Student: What surface of the target does this minibinder cover? The target is a bacterial Nudix hydrolase domain-containing protein.

Target: MPGKITKEKVLCYVVRDGRLLVFRHTDYSYEEVGIQVPAGSIRPGETPEVAALREAREETGLHDFKIVRKLGESEYDITPYRFEVQRRHVFHLELTEPTAERWTSQEDHDGEQEPTRFECFWIPLEAAHILQSGQGALLGRLLDCHSAWSRQHEEAADLPSLECDHGR

Starting binder: QPYYYYPGDSEARRKAMVRLLKLLKEGKVTKKSTLETLELGLKQKNLPPEERKTIEKLYEKVKKMPN

In silico complex, binder last:
Amino acid sequence: MPGKITKEKVLCYVVRDGRLLVFRHTDYSYEEVGIQVPAGSIRPGETPEVAALREAREETGLHDFKIVRKLGESEYDITPYRFEVQRRHVFHLELTEPTAERWTSQEDHDGEQEPTRFECFWIPLEAAHILQSGQGALLGRLLDCHSAWSRQHEEAADLPSLECDHGR
Amino acid sequence: QPYYYYPGDSEARRKAMVRLLKLLKEGKVTKKSTLETLELGLKQKNLPPEERKTIEKLYEKVKKMPN
Repeated sequence: MPGKITKEKVLCYVVRDGRLLVFRHTDYSYEEVGIQVPAGSIRPGETPEVAALREAREETGLHDFKIVRKLGESEYDITPYRFEVQRRHVFHLELTEPTAERWTSQEDHDGEQEPTRFECFWIPLEAAHILQSGQGALLGRLLDCHSAWSRQHEEAADLPSLECDHGR
Repeated sequence: QPYYYYPGDSEARRKAMVRLLKLLKEGKVTKKSTLETLELGLKQKNLPPEERKTIEKLYEKVKKMPN
């Protein structure tokens, strides 16, 4: 049996004030596409970190993202659709610029195709398991870090430590 | 549209649901925002049946909460 192709992807959990930044494609119904987090392919020569920041900027129209840390990698097999597996490098990002509660953005594809239009908004982080295409696979790692992060901010001392990324 | 659901998430999802209910009771997350989010999840055409049932149960529980 021929081996499945592996595609290298990034996926971004942008978190602020207990909420997650998500978007939908406005050219399609919710029924067809659902809601997503910023994500995309890693380009040749690009590190996963650079790709994560680029995708977040391109899909939200915002700029002031900072990587907090890498949460890990997950695999998403899309075999019924294509004979391939996506290896997703998943990051926790912060956003330091203000936003509306809901806004639009678009990706122009350097003029090579019709622009892709997005509607961006915030959802409660703990409700984000409704994300399409298995995008919520590593939310557990974020939520565990968020609990430790909240304790750290209340105590003003310890970083959420190695518990979130102990070789798992 | 992807059919594959990542089965390793069930405990993380359970923890998130418990935390969500706590935040709702504390007023740190609004009922309106939560119901709107869950409705988006329920609209998905290819939502696996087990996932749909889980979201529906959470939706009904939140809908019955005060305020």

Tutor: It covers the target's stretch from F121 to S147, plus a neighboring patch around Y30 and E31. Binder helix 1 lies along target E126 and H129, while helix 2 reaches across I123 and I130 toward Y30. Every structure and binding effect here comes from calculation, with nothing measured.

Student: The starting binder is our working design. What happens with D9N, A16Q and Q44T together?

Tutor: Predicted affinity falls sharply. Originally, helix 1's D9 grazes target A137 and A16 rests on target E126, while loop residue Q44 hydrogen-bonds to the target's I130 backbone. The mutant has no reliable pose, so I can't say which swap disturbs what.

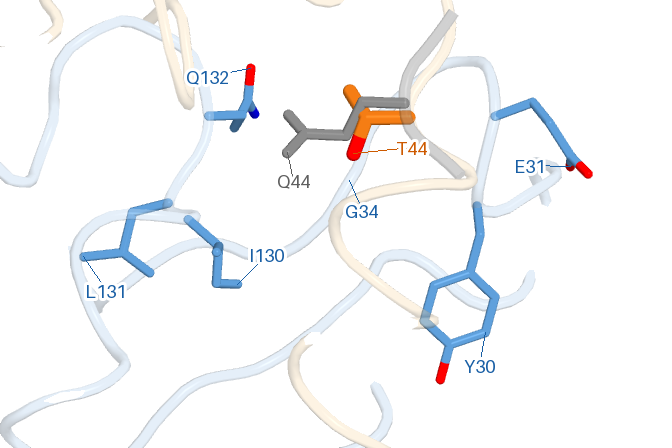
Q44T is laid onto the earlier pose, with the old side chain gray, the new one orange, and target residues including Y30, E31 and I130 blue. These views use one predicted model apiece and draw its polar contacts as dashes; the text follows the consensus of the predictions, so the two can differ.

Student: And K43R, in helix 2?

Tutor: Computed binding goes up. Lysine lies against target Y30; arginine keeps that contact and adds a salt bridge to target E31, plausibly through its longer reach and broad charged tip. The pose shifts, and the binder's R19 pairs with target E126. K43R joins the working design.

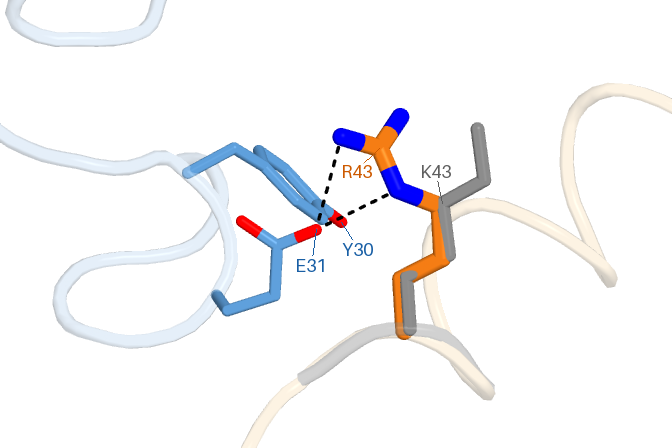
K43R is shown beside target Y30 and E31, with the old binder laid onto the new pose.

Student: What about S33E, in the same helix?

Tutor: Predicted affinity rises greatly. Serine only brushes target P124, whereas glutamate packs against it and forms a salt bridge with the target's R19, suggesting that both length and negative charge suit this spot. Binder K28 also gains a backbone hydrogen bond to that arginine. We carry S33E forward.

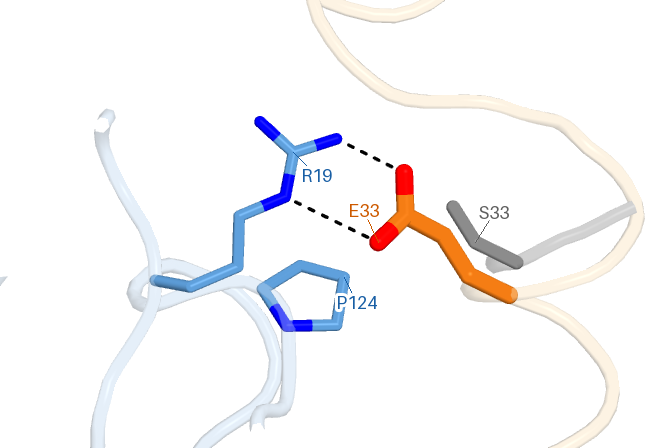
S33E appears with target R19 and P124.

Student: How do L40M, L47H and E51A fare?

Tutor: This mutant scores far below the working design. In helix 2, L40 sits against target Y30, I35 and F121, with a backbone hydrogen bond to Y30. Methionine loses that bond and I35, perhaps fitting less snugly. H47 in the loop newly touches target I130, and position 51 stays clear of the target. Binder K45 also loses its backbone bond to target E31, but no single swap can be blamed.

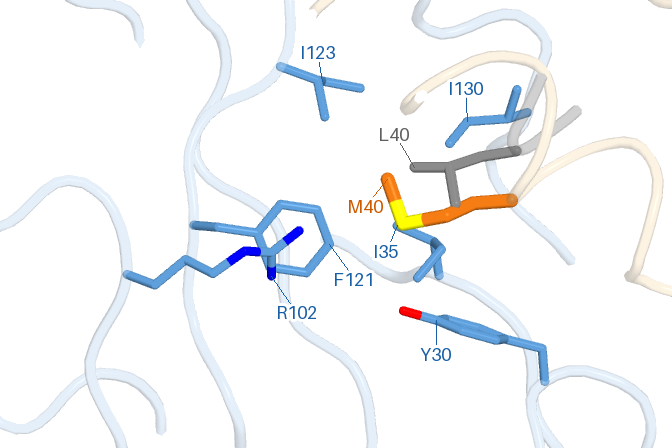
L40M is shown among target Y30, I35, F121 and I123.

Student: Suppose we make L21I, L23V and K57M.

Tutor: The calculation disfavors that set. Valine at 23, in helix 1, touches target E126 just as leucine does, and positions 21 and 57 have no lasting target contact before or after. The pose moves, but the contacts offer no clear explanation.

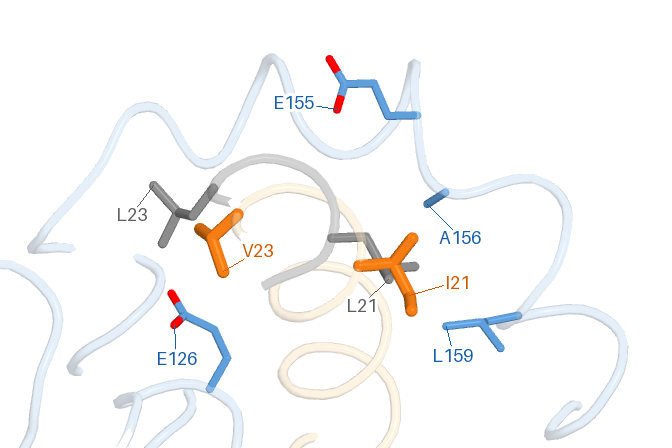
L23V and L21I appear with target E126, E155, A156 and L159.

Student: What does Q44Y do?

Tutor: Computed binding goes down steeply. Tyrosine keeps glutamine's hydrogen bond to the target's I130 backbone, adds one to the Q132 backbone and packs against I130. However, the binder shifts and its K45 loses the backbone bond to target E31. Fitting the ring here may cost more than its new contacts repay.

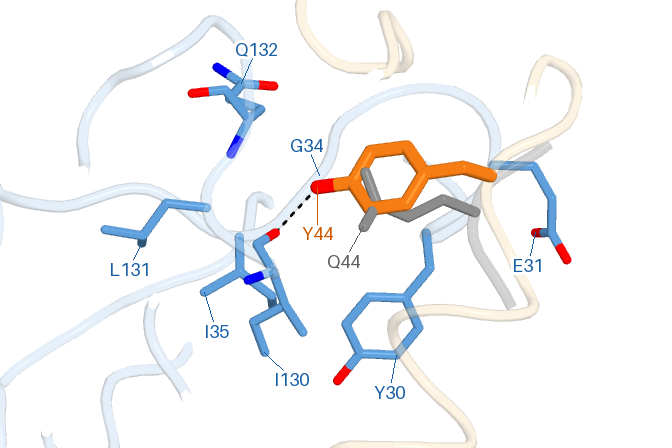
Q44Y is shown near target E31, I130 and Q132.

Student: And R19Y, in the binder's helix 1?

Tutor: That is expected to be a much weaker binder. Arginine forms a salt bridge with target E126 and lies against target W149. A neutral, rigid tyrosine cannot supply the charge pairing, which may be why no dependable pose emerges.

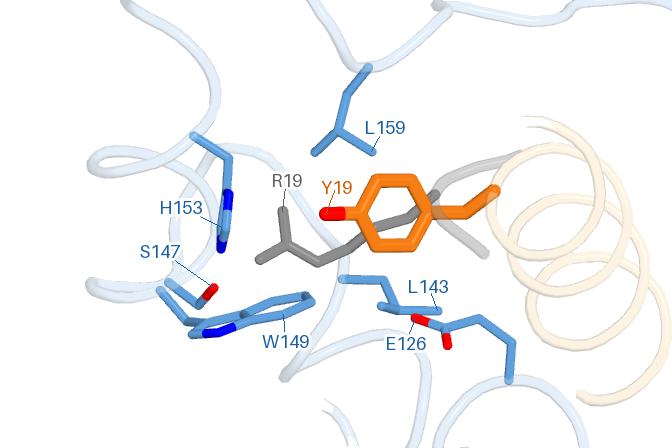
Binder R19Y appears with target E126, L143, S147 and W149.

Student: How about Y4N, E33M and Q44I?

Tutor: Predicted affinity falls a long way. Near the binder's N-terminus, N4 trades a light touch on target S133 for a hydrogen bond to target Y76. M33 still packs against target P124 but cannot form the salt bridge with target R19. I44 loses the bond to the target's I130 backbone and merely skims Y30. The lost polar contacts are plausible causes, though their effects can't be separated.

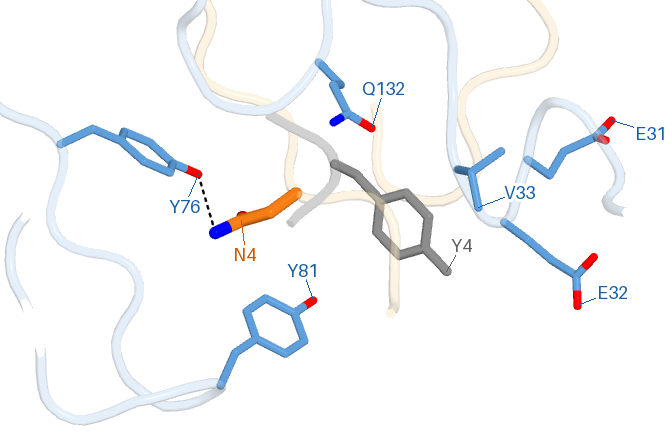
Y4N is shown with target residues including Y76, Y81 and Q132.

Student: What comes of D9Y, A12S and Q44Y?

Tutor: This mutant scores above the working design, and all three swaps are kept. In helix 1, Y9 spreads across target H129, G136 and A137, where aspartate hardly reaches. S12 turns a faint contact with target G140 into a hydrogen bond to its backbone. Y44 gives up glutamine's bond to target I130 and settles against E32, V33, G34 and Q132. Binder K15 also gains a salt bridge to target D144.

Student: Yet Q44Y alone is strongly disfavored by the calculation.

Tutor: Yes, and here its ring sits differently. The helix 1 swaps may permit that placement or simply outweigh its cost; we can't tell which.

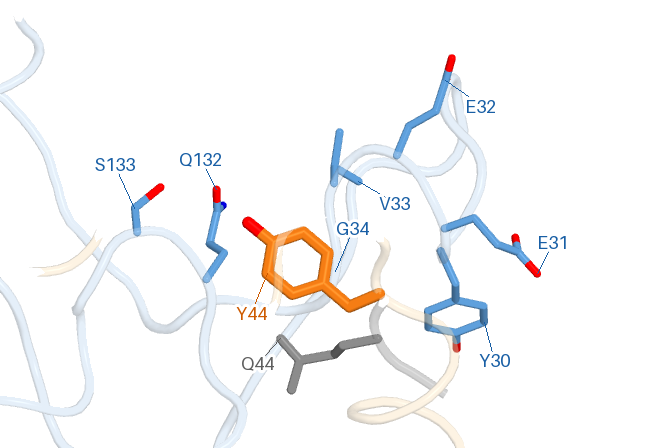
Q44Y appears beside target E32, V33, G34 and Q132.

Student: From that design, what about Y3L, L38R and L47V?

Tutor: Computed binding drops substantially. The original residues only graze the target: Y3 at Y76 and D77, L38 at A127, and L47 at I130. None of the replacements holds a contact. As the pose shifts, binder Y9, S12 and K15 lose their links to target H129, G140 and D144, so these peripheral residues may help position helix 1.

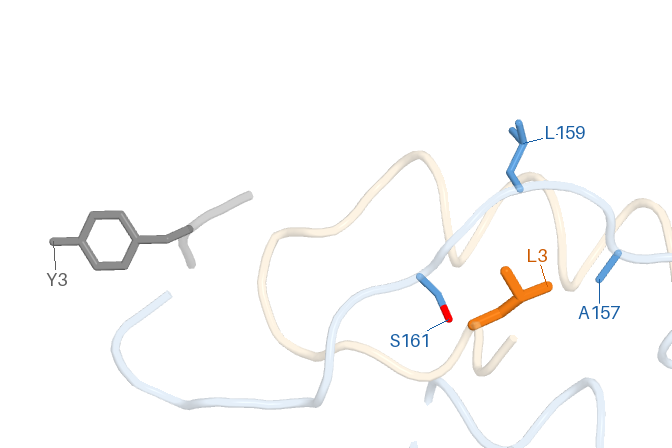
Y3L is shown with target A157, L159 and S161, the old binder laid onto the new pose.

Student: And L38N by itself, in helix 2?

Tutor: It is expected to be a weaker binder. Asparagine replaces leucine's slight contact with target A127 by a hydrogen bond to target H129. Meanwhile, binder Y9 leaves H129 and binder I55 leaves target I130. The new bond apparently doesn't make up for the rearranged packing.

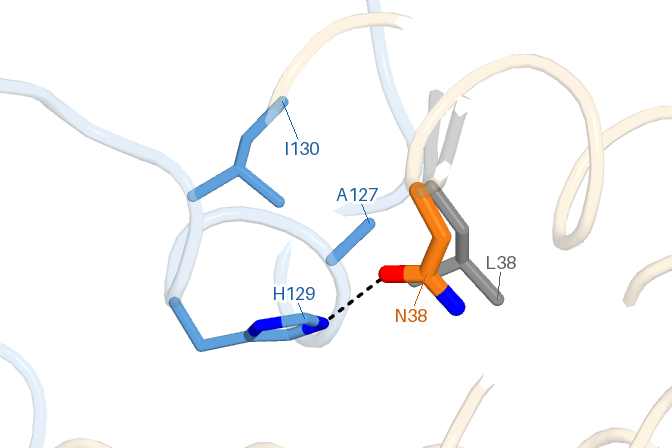
L38N appears with target A127, H129 and I130.

Student: What is the result of L23G, R43P and I55L?

Tutor: The calculation strongly disfavors this mutant. G23 has no side chain to rest on target E126. P43 still touches target E31 but loses the salt bridge and the packing on Y30. In helix 3, L55 contacts target H129 instead of I130. Glycine and proline also tend to destabilize helices, so there are several possible causes.

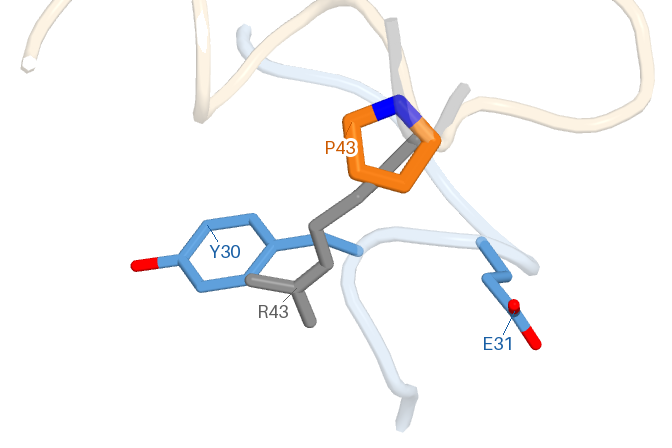
R43P is shown next to target Y30 and E31.

Student: What does V18P do in helix 1?

Tutor: Predicted affinity stays about level, and the working design is unchanged. Valine packs against L162 and C164 in the target's tail, while proline just brushes S161. Binder S12, K15 and A16 lose contacts as binder Y3, Y6 and V29 gain others, which may roughly balance out.

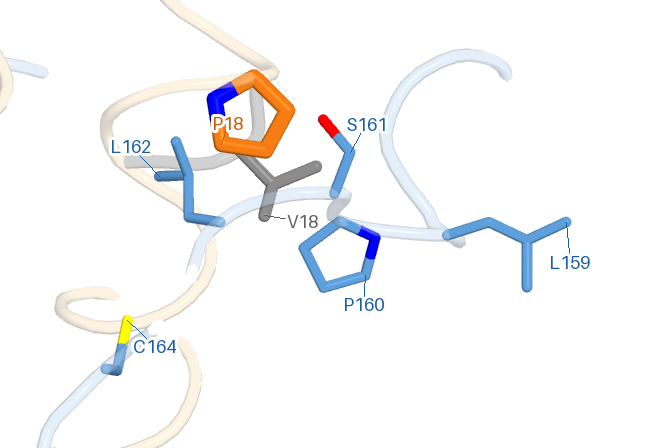
V18P appears near target S161, L162 and C164.

Student: Take Y9F, E33R and L47V together.

Tutor: They score far below the working design. With no trustworthy pose, the new contacts are unknown. R33 would put a positive charge where glutamate pairs with target R19, making repulsion a reasonable suspect. But F9 also removes a hydroxyl near target H129, and V47 shortens a side chain near target I130.

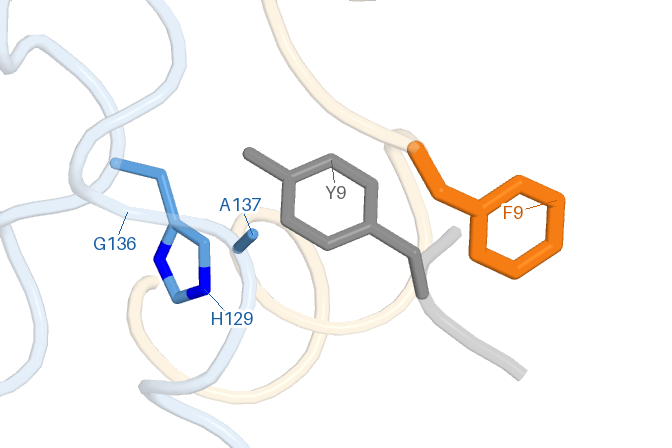
Y9F is laid onto the earlier pose beside target H129, G136 and A137.

Student: How does T30S fare, in the loop before binder helix 2?

Tutor: Computed binding goes down markedly. Threonine makes only glancing contact with target R19, and serine makes no steady contact at all. Nearby, binder K28 loses its backbone bond to that arginine. Threonine's methyl group may help shape the loop, though the contacts hardly explain so large an effect.

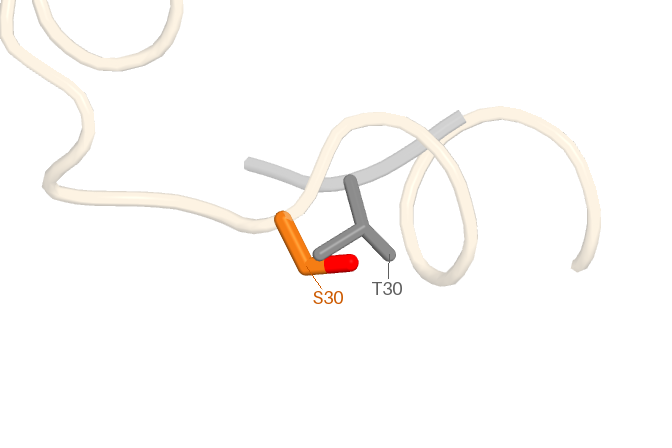
T30S is shown with no target residue close enough to draw.

Student: What about Y6M, T30E and G41F?

Tutor: Predicted affinity falls heavily, and the model finds no convincing pose. In the working design, Y6 in the opening loop packs against target A137 and L138, T30 grazes target R19, and G41 in helix 2 lies just by target I130. Phenylalanine might crowd that spot, but the other swaps could matter as much.

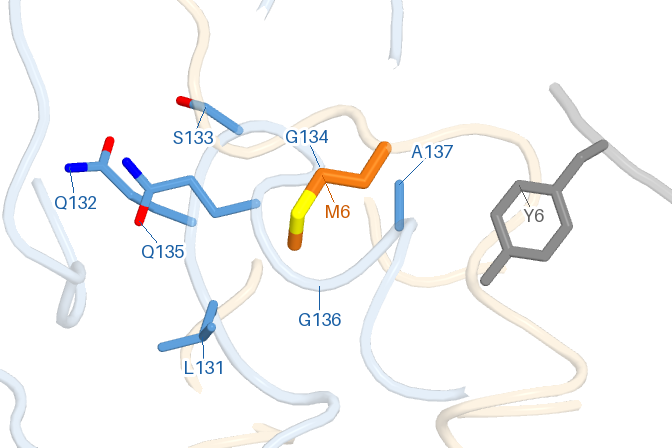
Y6M is laid onto the earlier pose near target S133, G134 and A137.

Student: And K61Y, in helix 3?

Tutor: It is disfavored by the calculation. Lysine has no stable target contact, while tyrosine reaches P160 in the target's tail. The binder's opening loop gains contacts too, but its K28 loses the backbone bond to target R19. The shift may sacrifice more than it adds.

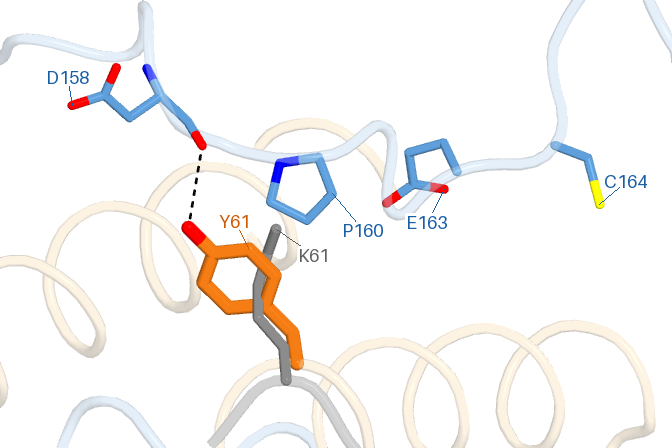
K61Y appears with target D158, P160, E163 and C164.

Student: What happens with T54A, also in helix 3?

Tutor: Computed binding goes up, and the swap is kept. Neither residue holds a target contact, so the effect is presumably indirect, perhaps through alanine's preference for helices. Elsewhere, binder Y6 gains packing on target G134, binder V29 on target P124, and binder R13 gains a backbone hydrogen bond to target H129.

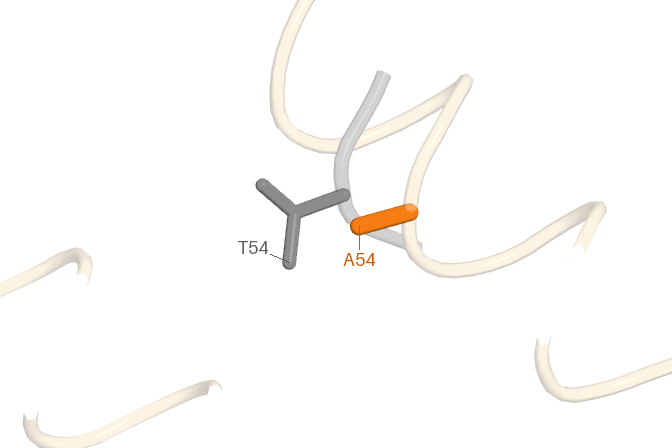
T54A is shown without target residues, as none is near enough to draw.

Student: Which design comes out best overall?

Tutor: That one, carrying D9Y, A12S, S33E, K43R, Q44Y and T54A. It is expected to be a much stronger binder than the start, and its interface is predicted with confidence.

Final binder: QPYYYYPGYSESRRKAMVRLLKLLKEGKVTKKETLETLELGLRYKNLPPEERKAIEKLYEKVKKMPN

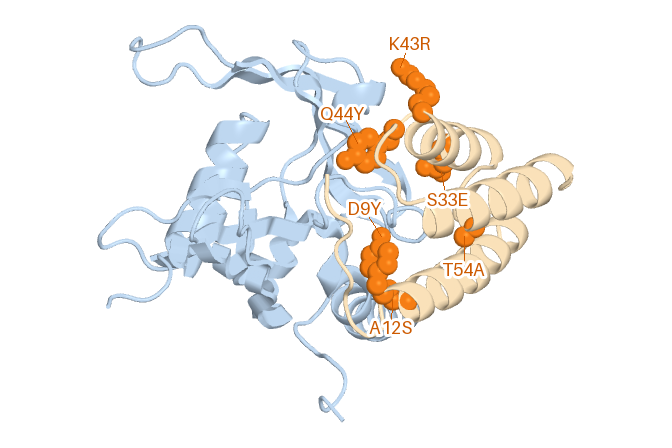
The final complex has the target pale blue, the binder pale orange, and side chains that differ from the start as orange spheres.

Student: So what does this target want from a binder?

Tutor: The predictions favor complementary charges around a packed center. The clearest cases are glutamate at binder position 33, facing target R19, and arginine at 43, facing target Y30 and E31. Arginine is also preferred to tyrosine at binder 19, where it finally hydrogen-bonds to the target's L143 backbone, and binder K15 pairs with target D144.

Between these, the best model uses binder A16, L20 and L23 against target E126, T37 against I123 and A127, L40 against Y30 and F121, and I55 against I130. Binder Y9 and S12 both end up hydrogen-bonding to target H129, and Y44 lies on target V33, G34 and Q132, though those three are supported only as a set.

The calculations also favor threonine over serine at binder 30 and alanine over threonine at 54. They argue against N38, Y61, Y44 without its partner swaps, and combinations that remove the salt bridges at 33 or 43. Above all, they discourage gaining a local contact at the expense of established ones, such as binder K28's backbone bond to target R19 or K45's to target E31.